Mutating a nanobody against a bacterial JAB domain-containing protein

The target is a bacterial JAB domain-containing protein: MKDLFDYYEGEQERCGLIIDGAIFETPNVHPDPKEGFEIDAADVVRYIDQIEGIWHTHPGASSVLSGADKAYMEMWPDVSHFIVGLEGITEYKVENGVVLDANHIPR

The starting nanobody, numbered sequentially like the target, is: QVQLVESGGGLVQPGGSLRLSCAASGSTFNILLMGWYRQAPGEQRESVASMTDDGDARYADSVKGRFTISRDNAKNTVALQMNSLKPEDTAVYYCHALQKAGRFTPDYWGQGTQVTVSS

This is the structural model for those sequences.
Amino acid sequence: MKDLFDYYEGEQERCGLIIDGAIFETPNVHPDPKEGFEIDAADVVRYIDQIEGIWHTHPGASSVLSGADKAYMEMWPDVSHFIVGLEGITEYKVENGVVLDANHIPR
Amino acid sequence: QVQLVESGGGLVQPGGSLRLSCAASGSTFNILLMGWYRQAPGEQRESVASMTDDGDARYADSVKGRFTISRDNAKNTVALQMNSLKPEDTAVYYCHALQKAGRFTPDYWGQGTQVTVSS
């Protein structure tokens, strides 16, 4: 997942999917993409059985999840979640409804 | 919140038919996808069939031509007509739904219904 660092650019959150171990960027369709991310529901439907992970970037900020990120992850408990920040990449997992730090890759 | 309740499972002879049904209740707006997964003892859960809210169906290769998925968007129900059943179709069948709730796309699972195909 170190290659997620390549997507840490610009002032808006970027986001996407992990499919077969590969990074797949999707358009951020959030109405305010500097403040959050949204993956197009059509892409979720298309790839539902292949999604291994969901990722997004925090421009100018750390890889620590926000309250909104936590709520999002709780709605997607069966995949890995990756946040790309200034200091590194943090992987989050959901276990028994609880969002947990699962791994960290320093920059 | 969406709750899914399956029905229609049972014991059937090879070559027979069953019809599974699943009803969604609760806050059932924008149900983008409804479908069926199955899990046999000692196996991983696998996708069987699914249908989008605009009627596009997908099937696992192992069930194509034998199973037909249908969906009633007004009632928020999905059904799986299973024909020409084989012993390898024996599994617990789970209803699955994917919802768009604002910026979120949560999914939901039923409790499962047993299908047993026995000679």

All structures and effects described here are computed, and none has been confirmed by experiment.

Round 1. The parent, meaning the best design so far, is initially the starting nanobody. Its CDR1 residue L32 rests against target V45 and undergoes L32->A. This mutation is expected to weaken the complex greatly. The model finds no reliable placement for the variant, perhaps because alanine is too short to reach the target helix.

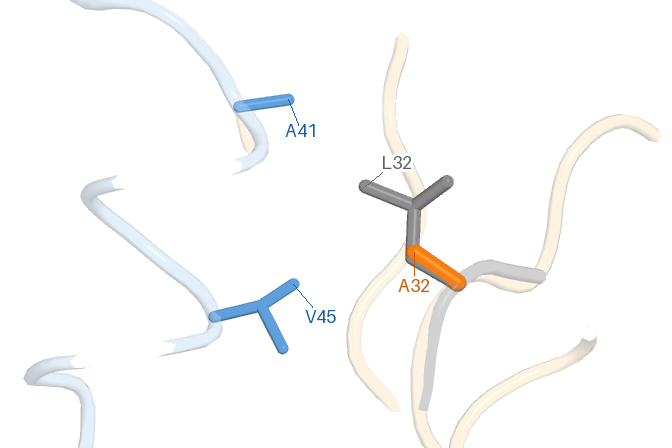
L32->A overlaid on the parent's pose near target A41 and V45, with the old side chain gray, the new one orange and target residues blue. Each close-up shows one of several predicted models, with close polar atoms joined by dashes; the text goes by what most predictions agree on, which may be fewer bonds.

Round 2. In CDR3, F104 lies against target Y72, and P106 against target M75. With F104->L and P106->F introduced, predicted affinity falls sharply. No dependable pose emerges. Losing proline's rigidity could unsettle the loop, but the two effects cannot be separated here.

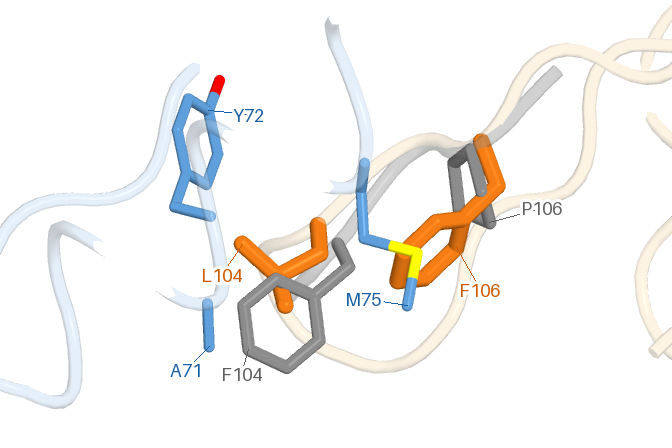
F104->L and P106->F overlaid on the parent's pose near target A71, Y72 and M75.

Round 3. D56 in CDR2 has no lasting target contact, while T105 in CDR3 touches target A41 and hydrogen-bonds to target W76 through both backbone and side chain. If the binder undergoes D56->T and T105->L, its complex is predicted to form far less readily. The binding arrangement becomes uncertain, and either mutation could be responsible.

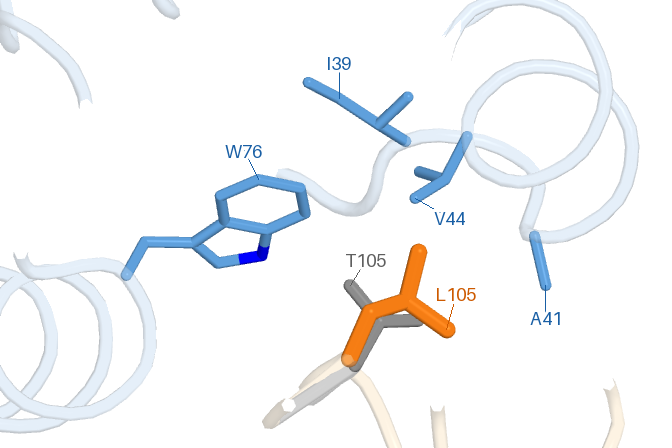
T105->L overlaid on the parent's pose near target A41, V44 and W76.

Round 4. T105->L is now made alone, replacing the same threonine beside target A41 and W76. From what the model says, it likely diminishes binding severely. The pose is again unresolved, so this mutation suffices to explain the previous result. This parent may depend on the hydrogen bond from threonine's hydroxyl, which leucine lacks.

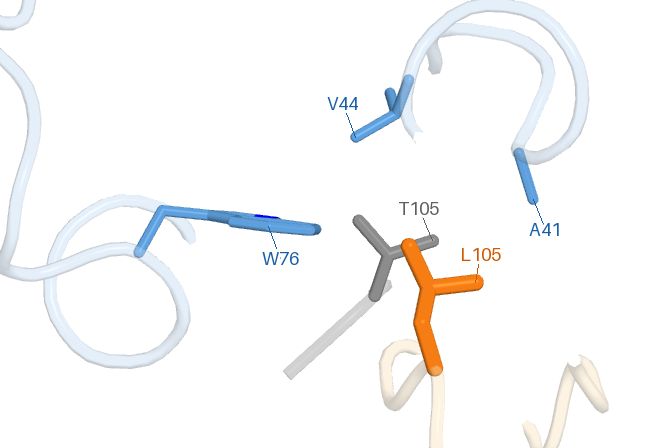
T105->L beside target A41, V44 and W76.

Round 5. R58 in CDR2 leans on target R46 and hydrogen-bonds to the backbone of target V45 and R46, while F104 contacts target Y72. Together, R58->G and F104->M are expected to weaken the complex greatly. The variant has no trustworthy pose. Glycine cannot supply arginine's side-chain hydrogen bonds, a plausible cause that this pairing does not isolate.

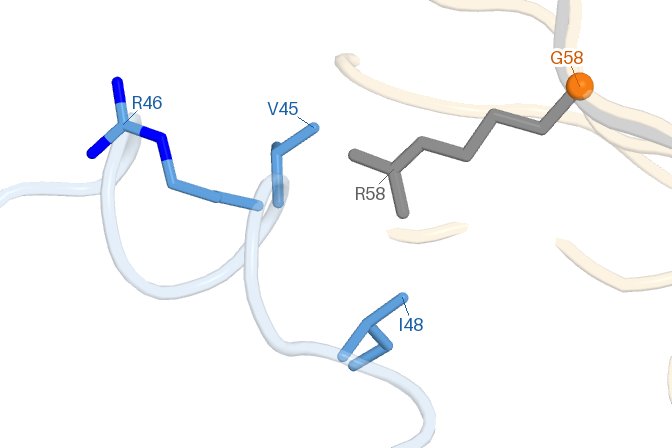
R58->G overlaid on the parent's pose near target V45, R46 and I48.

Round 6. L33 in CDR1 grazes target V45 and I48, and L98 in CDR3 sits against target V44, V45 and I48. With L33->Y and L98->Q introduced, computed affinity drops steeply. The model cannot settle on a complex. A bulky ring, a polar amide or both may fit this nonpolar patch poorly.

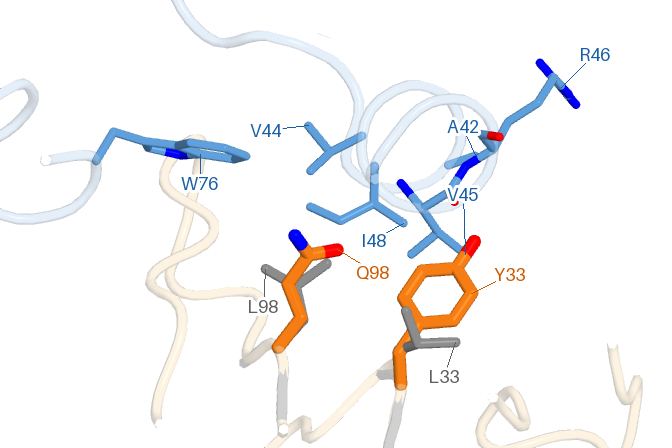
L33->Y and L98->Q overlaid on the parent's pose near target V44, V45, I48 and W76.

Round 7. D107 in CDR3 only brushes target M75. If the binder undergoes D107->Q, its complex is predicted to form far more readily. Q107 lies against target W76. The longer, neutral side chain probably suits this nonpolar surface better than a carboxylate, which is costly to strip of water. The variant becomes the parent.

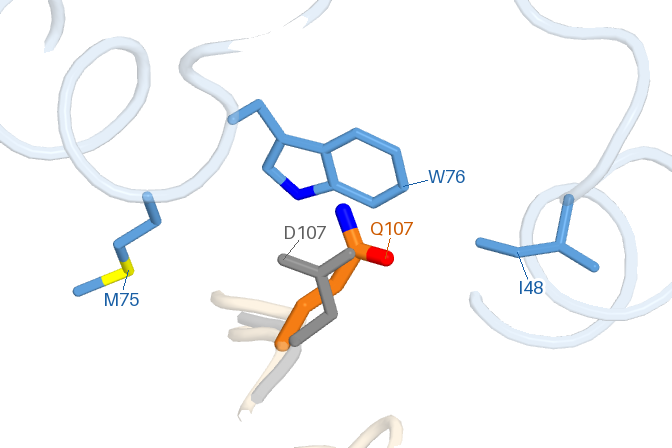
D107->Q beside target I48, M75 and W76.

Round 8. T52 in CDR2 makes glancing contact with target V45. According to the model, T52->L likely diminishes binding greatly. L52 does press against V45, but binder L32 loses its contact there, and binder R58 loses both its hydrogen bond to the V45 backbone and its packing against target R46. The larger residue seems to crowd out useful neighbors, and T52 stays.

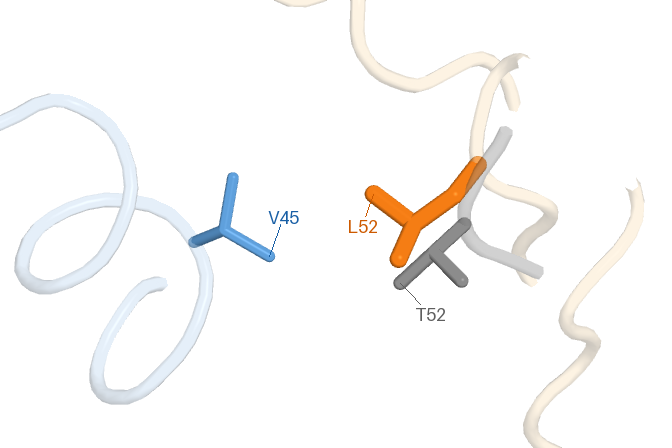
T52->L beside target V45.

Round 9. In the current parent, F104 touches both target Y72 and M75. F104->L is expected to leave the complex about as strong as before. Leucine keeps both contacts, and binder L98 gains one with target W76. An aromatic ring appears unnecessary here, which casts suspicion on P106->F in round 2, although that parent differed. F104 is retained.

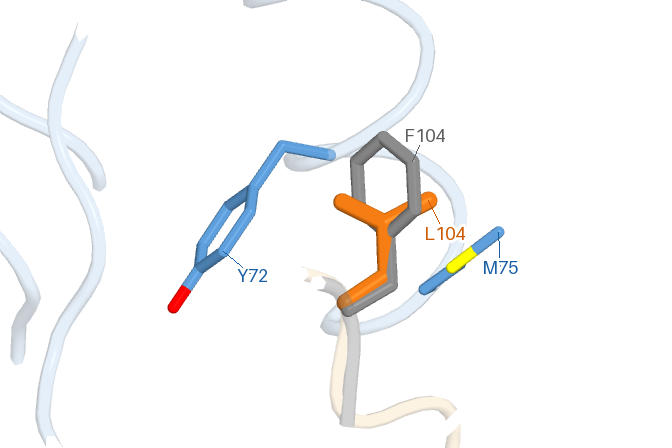
F104->L beside target Y72 and M75.

Round 10. T105 now touches target A41 and hydrogen-bonds to target W76 through its backbone only. With T105->L introduced, predicted affinity rises. Leucine preserves both interactions and also reaches target V44, while binder L98 leaves target V44 and V45. The result reverses round 4, whose parent differed only at position 107. With Q107 present, the hydroxyl is apparently dispensable, so added nonpolar contact can pay off. L105 is carried forward.

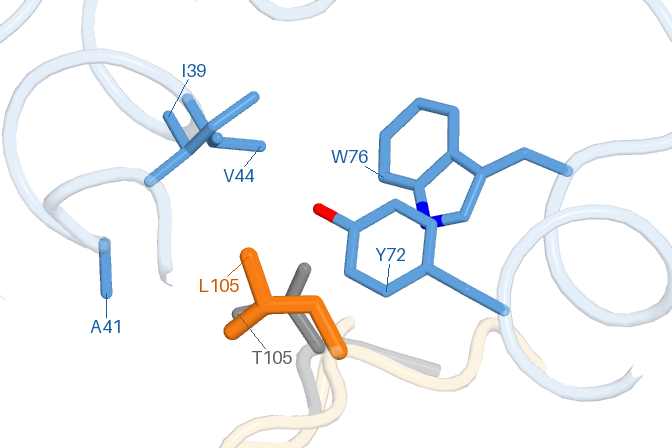
T105->L beside target A41, V44, Y72 and W76.

Round 11. Binder L32 contacts target V45, and binder P106 contacts target M75. If the binder undergoes L32->Y and P106->D, its complex is predicted to form much less readily. No convincing pose remains. Tyrosine may be too large, or aspartate may loosen the loop and put a charge against methionine.

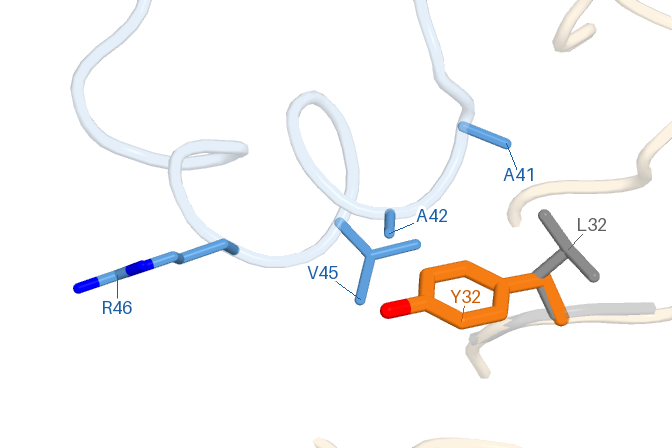
L32->Y overlaid on the parent's pose near target A41, A42, V45 and R46.

Round 12. R58 hydrogen-bonds to the backbone of target V45 and R46, and G102 in CDR3 skims target E38. The model suggests that R58->Y with G102->I greatly diminishes binding. Neither new residue holds a target contact, binder R103 slips from E38, and binder F104 leaves target M75. Lost hydrogen bonds and a distorted CDR3 may both contribute.

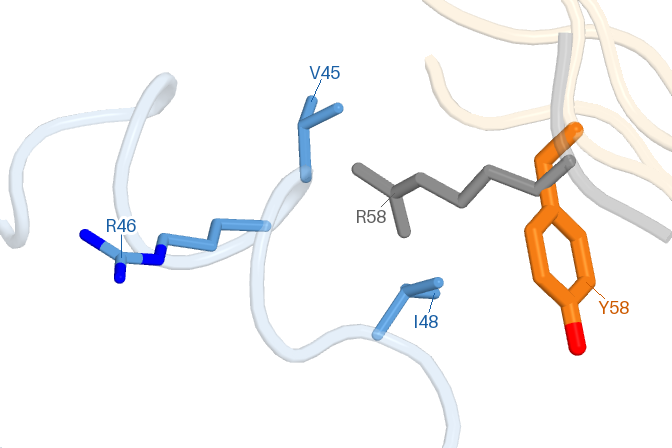
R58->Y beside target V45, R46 and I48.

Round 13. L32, still against target V45, undergoes L32->Q. The mutation is expected to leave the strength of the complex essentially unchanged. Q32 contacts target A41 instead, while binder L33 takes up V45. Compared with alanine in round 1, this suggests that reach matters more than strict hydrophobicity. The parent keeps L32.

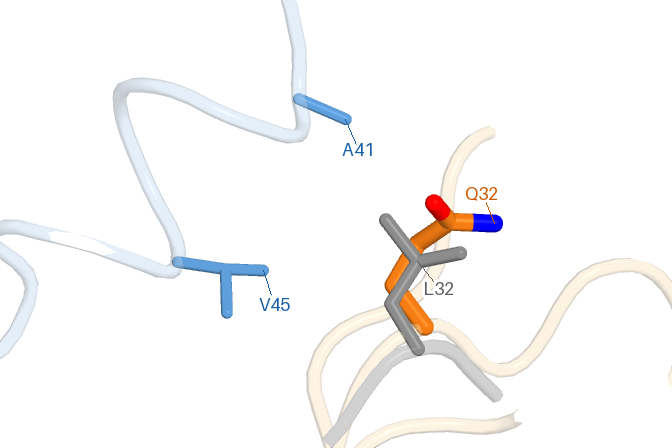
L32->Q beside target A41 and V45.

Round 14. In CDR3, R103 rests on target E38, and Q107 on target W76. With R103->H and Q107->V introduced, modelled affinity falls. H103 touches target H30 and E38, while V107 keeps W76 and forms a backbone-to-backbone hydrogen bond with target M75. Binder L98 regains target V44 and V45, and packing against target D49 passes from binder Y37 to S47. These contacts do not explain the decline.

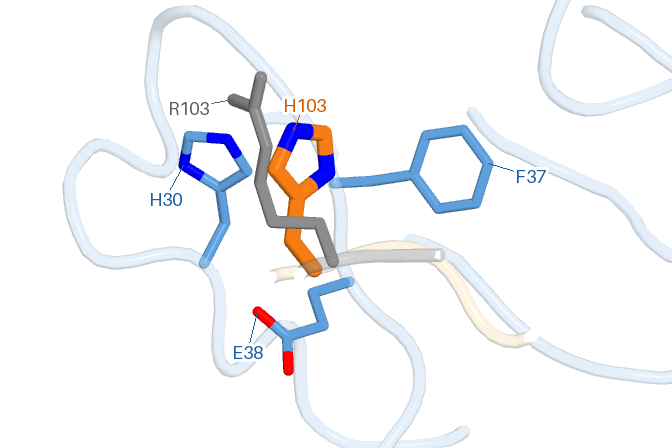
R103->H beside target H30, F37 and E38.

Round 15. G102 lightly touches target E38, and R103 lies against it. If the binder undergoes G102->F and R103->K, its complex is predicted to form less readily. The contacts hardly change and offer no explanation. As in round 12, the loop may miss glycine's flexibility, though neither round tests this alone.

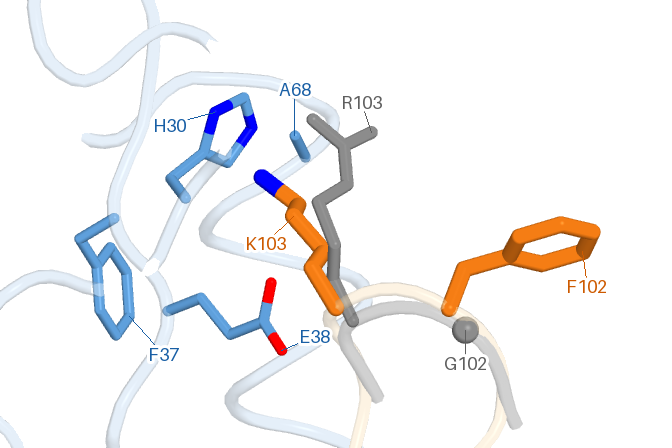
G102->F and R103->K beside target H30, F37, E38 and A68.

Round 16. L105 contacts target A41 and V44, with a backbone hydrogen bond to target W76. From what the model says, L105->I likely diminishes binding. All these interactions persist, and binder L98 returns to target V44 and V45, so no lost contact accounts for the result. Isoleucine branches closer to the backbone and may fit less comfortably.

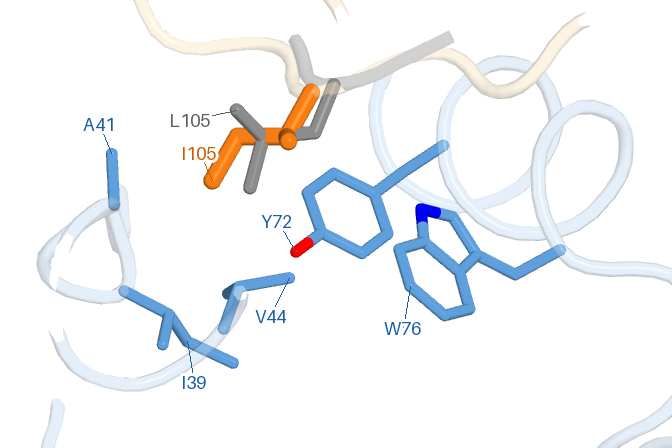
L105->I beside target A41, V44, Y72 and W76.

Round 17. R103, lying on target E38, undergoes R103->Y. This is expected to leave the complex roughly as stable as the parent's. The ring spreads across target H30, P31 and E38. A positive charge thus seems optional here, perhaps because broader packing compensates. The parent is unchanged.

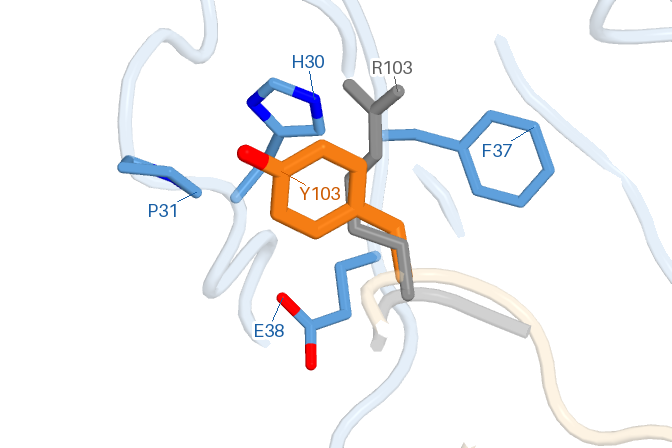
R103->Y beside target H30, P31, F37 and E38.

Round 18. A101 in CDR3 has no persistent target contact, and R103 again starts against target E38. With A101->V and R103->I introduced, predicted affinity rises. I103 contacts target H30 and E38, V101 remains free of steady contact, and binder Q107 gains a hydrogen bond to the backbone of target M75. Closer packing or a better-shaped loop could explain the gain, but neither mutation can be credited alone. Both are kept.

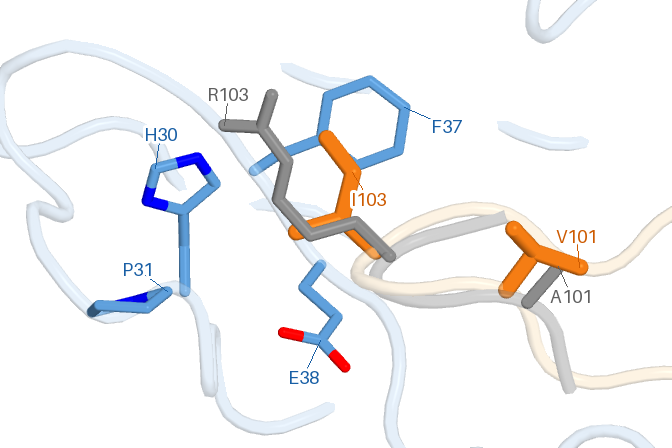
A101->V and R103->I near target H30, P31, F37 and E38.

The best design combines A101->V, R103->I, T105->L and D107->Q. It has a confidently modelled interface and is predicted to bind far better than the starting nanobody. Its sequence is: QVQLVESGGGLVQPGGSLRLSCAASGSTFNILLMGWYRQAPGEQRESVASMTDDGDARYADSVKGRFTISRDNAKNTVALQMNSLKPEDTAVYYCHALQKVGIFLPQYWGQGTQVTVSS

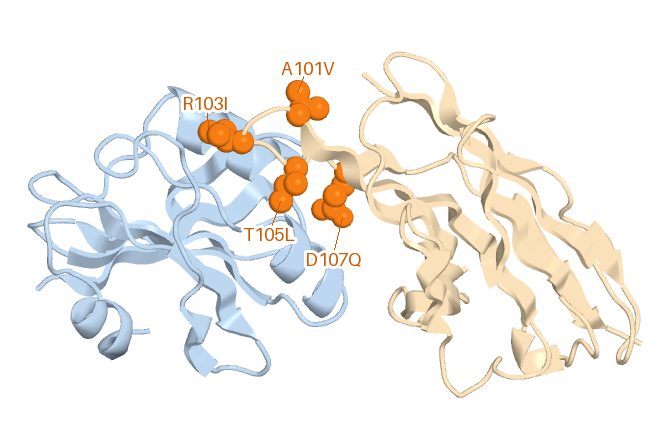
The whole final complex, with the target pale blue, the binder pale orange and side chains that differ from the start as orange spheres.

Against this target, the predictions favor a largely nonpolar CDR3 surface. Binder position 104 takes phenylalanine or leucine against target Y72 and M75, with P106 also on M75. Neutral Q107 and L98 meet target W76. Once Q107 is present, position 105 prefers leucine to threonine or isoleucine, covering target A41 and V44 while its backbone bonds to W76. Position 103 needs no charge to lie against target H30 and E38, and the best design has isoleucine there alongside V101. In CDR1, L33 meets target I48, and position 32 favors a medium-length side chain near target V45.

Polar contacts complete the modelled interface. Binder R58 hydrogen-bonds to the backbone of target V45 and R46. Binder Y37 and S47 hydrogen-bond to target D49, while binder K100 and R45 form salt bridges with target E38 and D78, respectively, although these positions were never varied.

The predictions disfavor aspartate at binder position 107, alanine at 32 and leucine at 52. Replacing R58, G102 or P106, or changing L33 and L98 together, also looks risky, though that evidence comes only from paired mutations.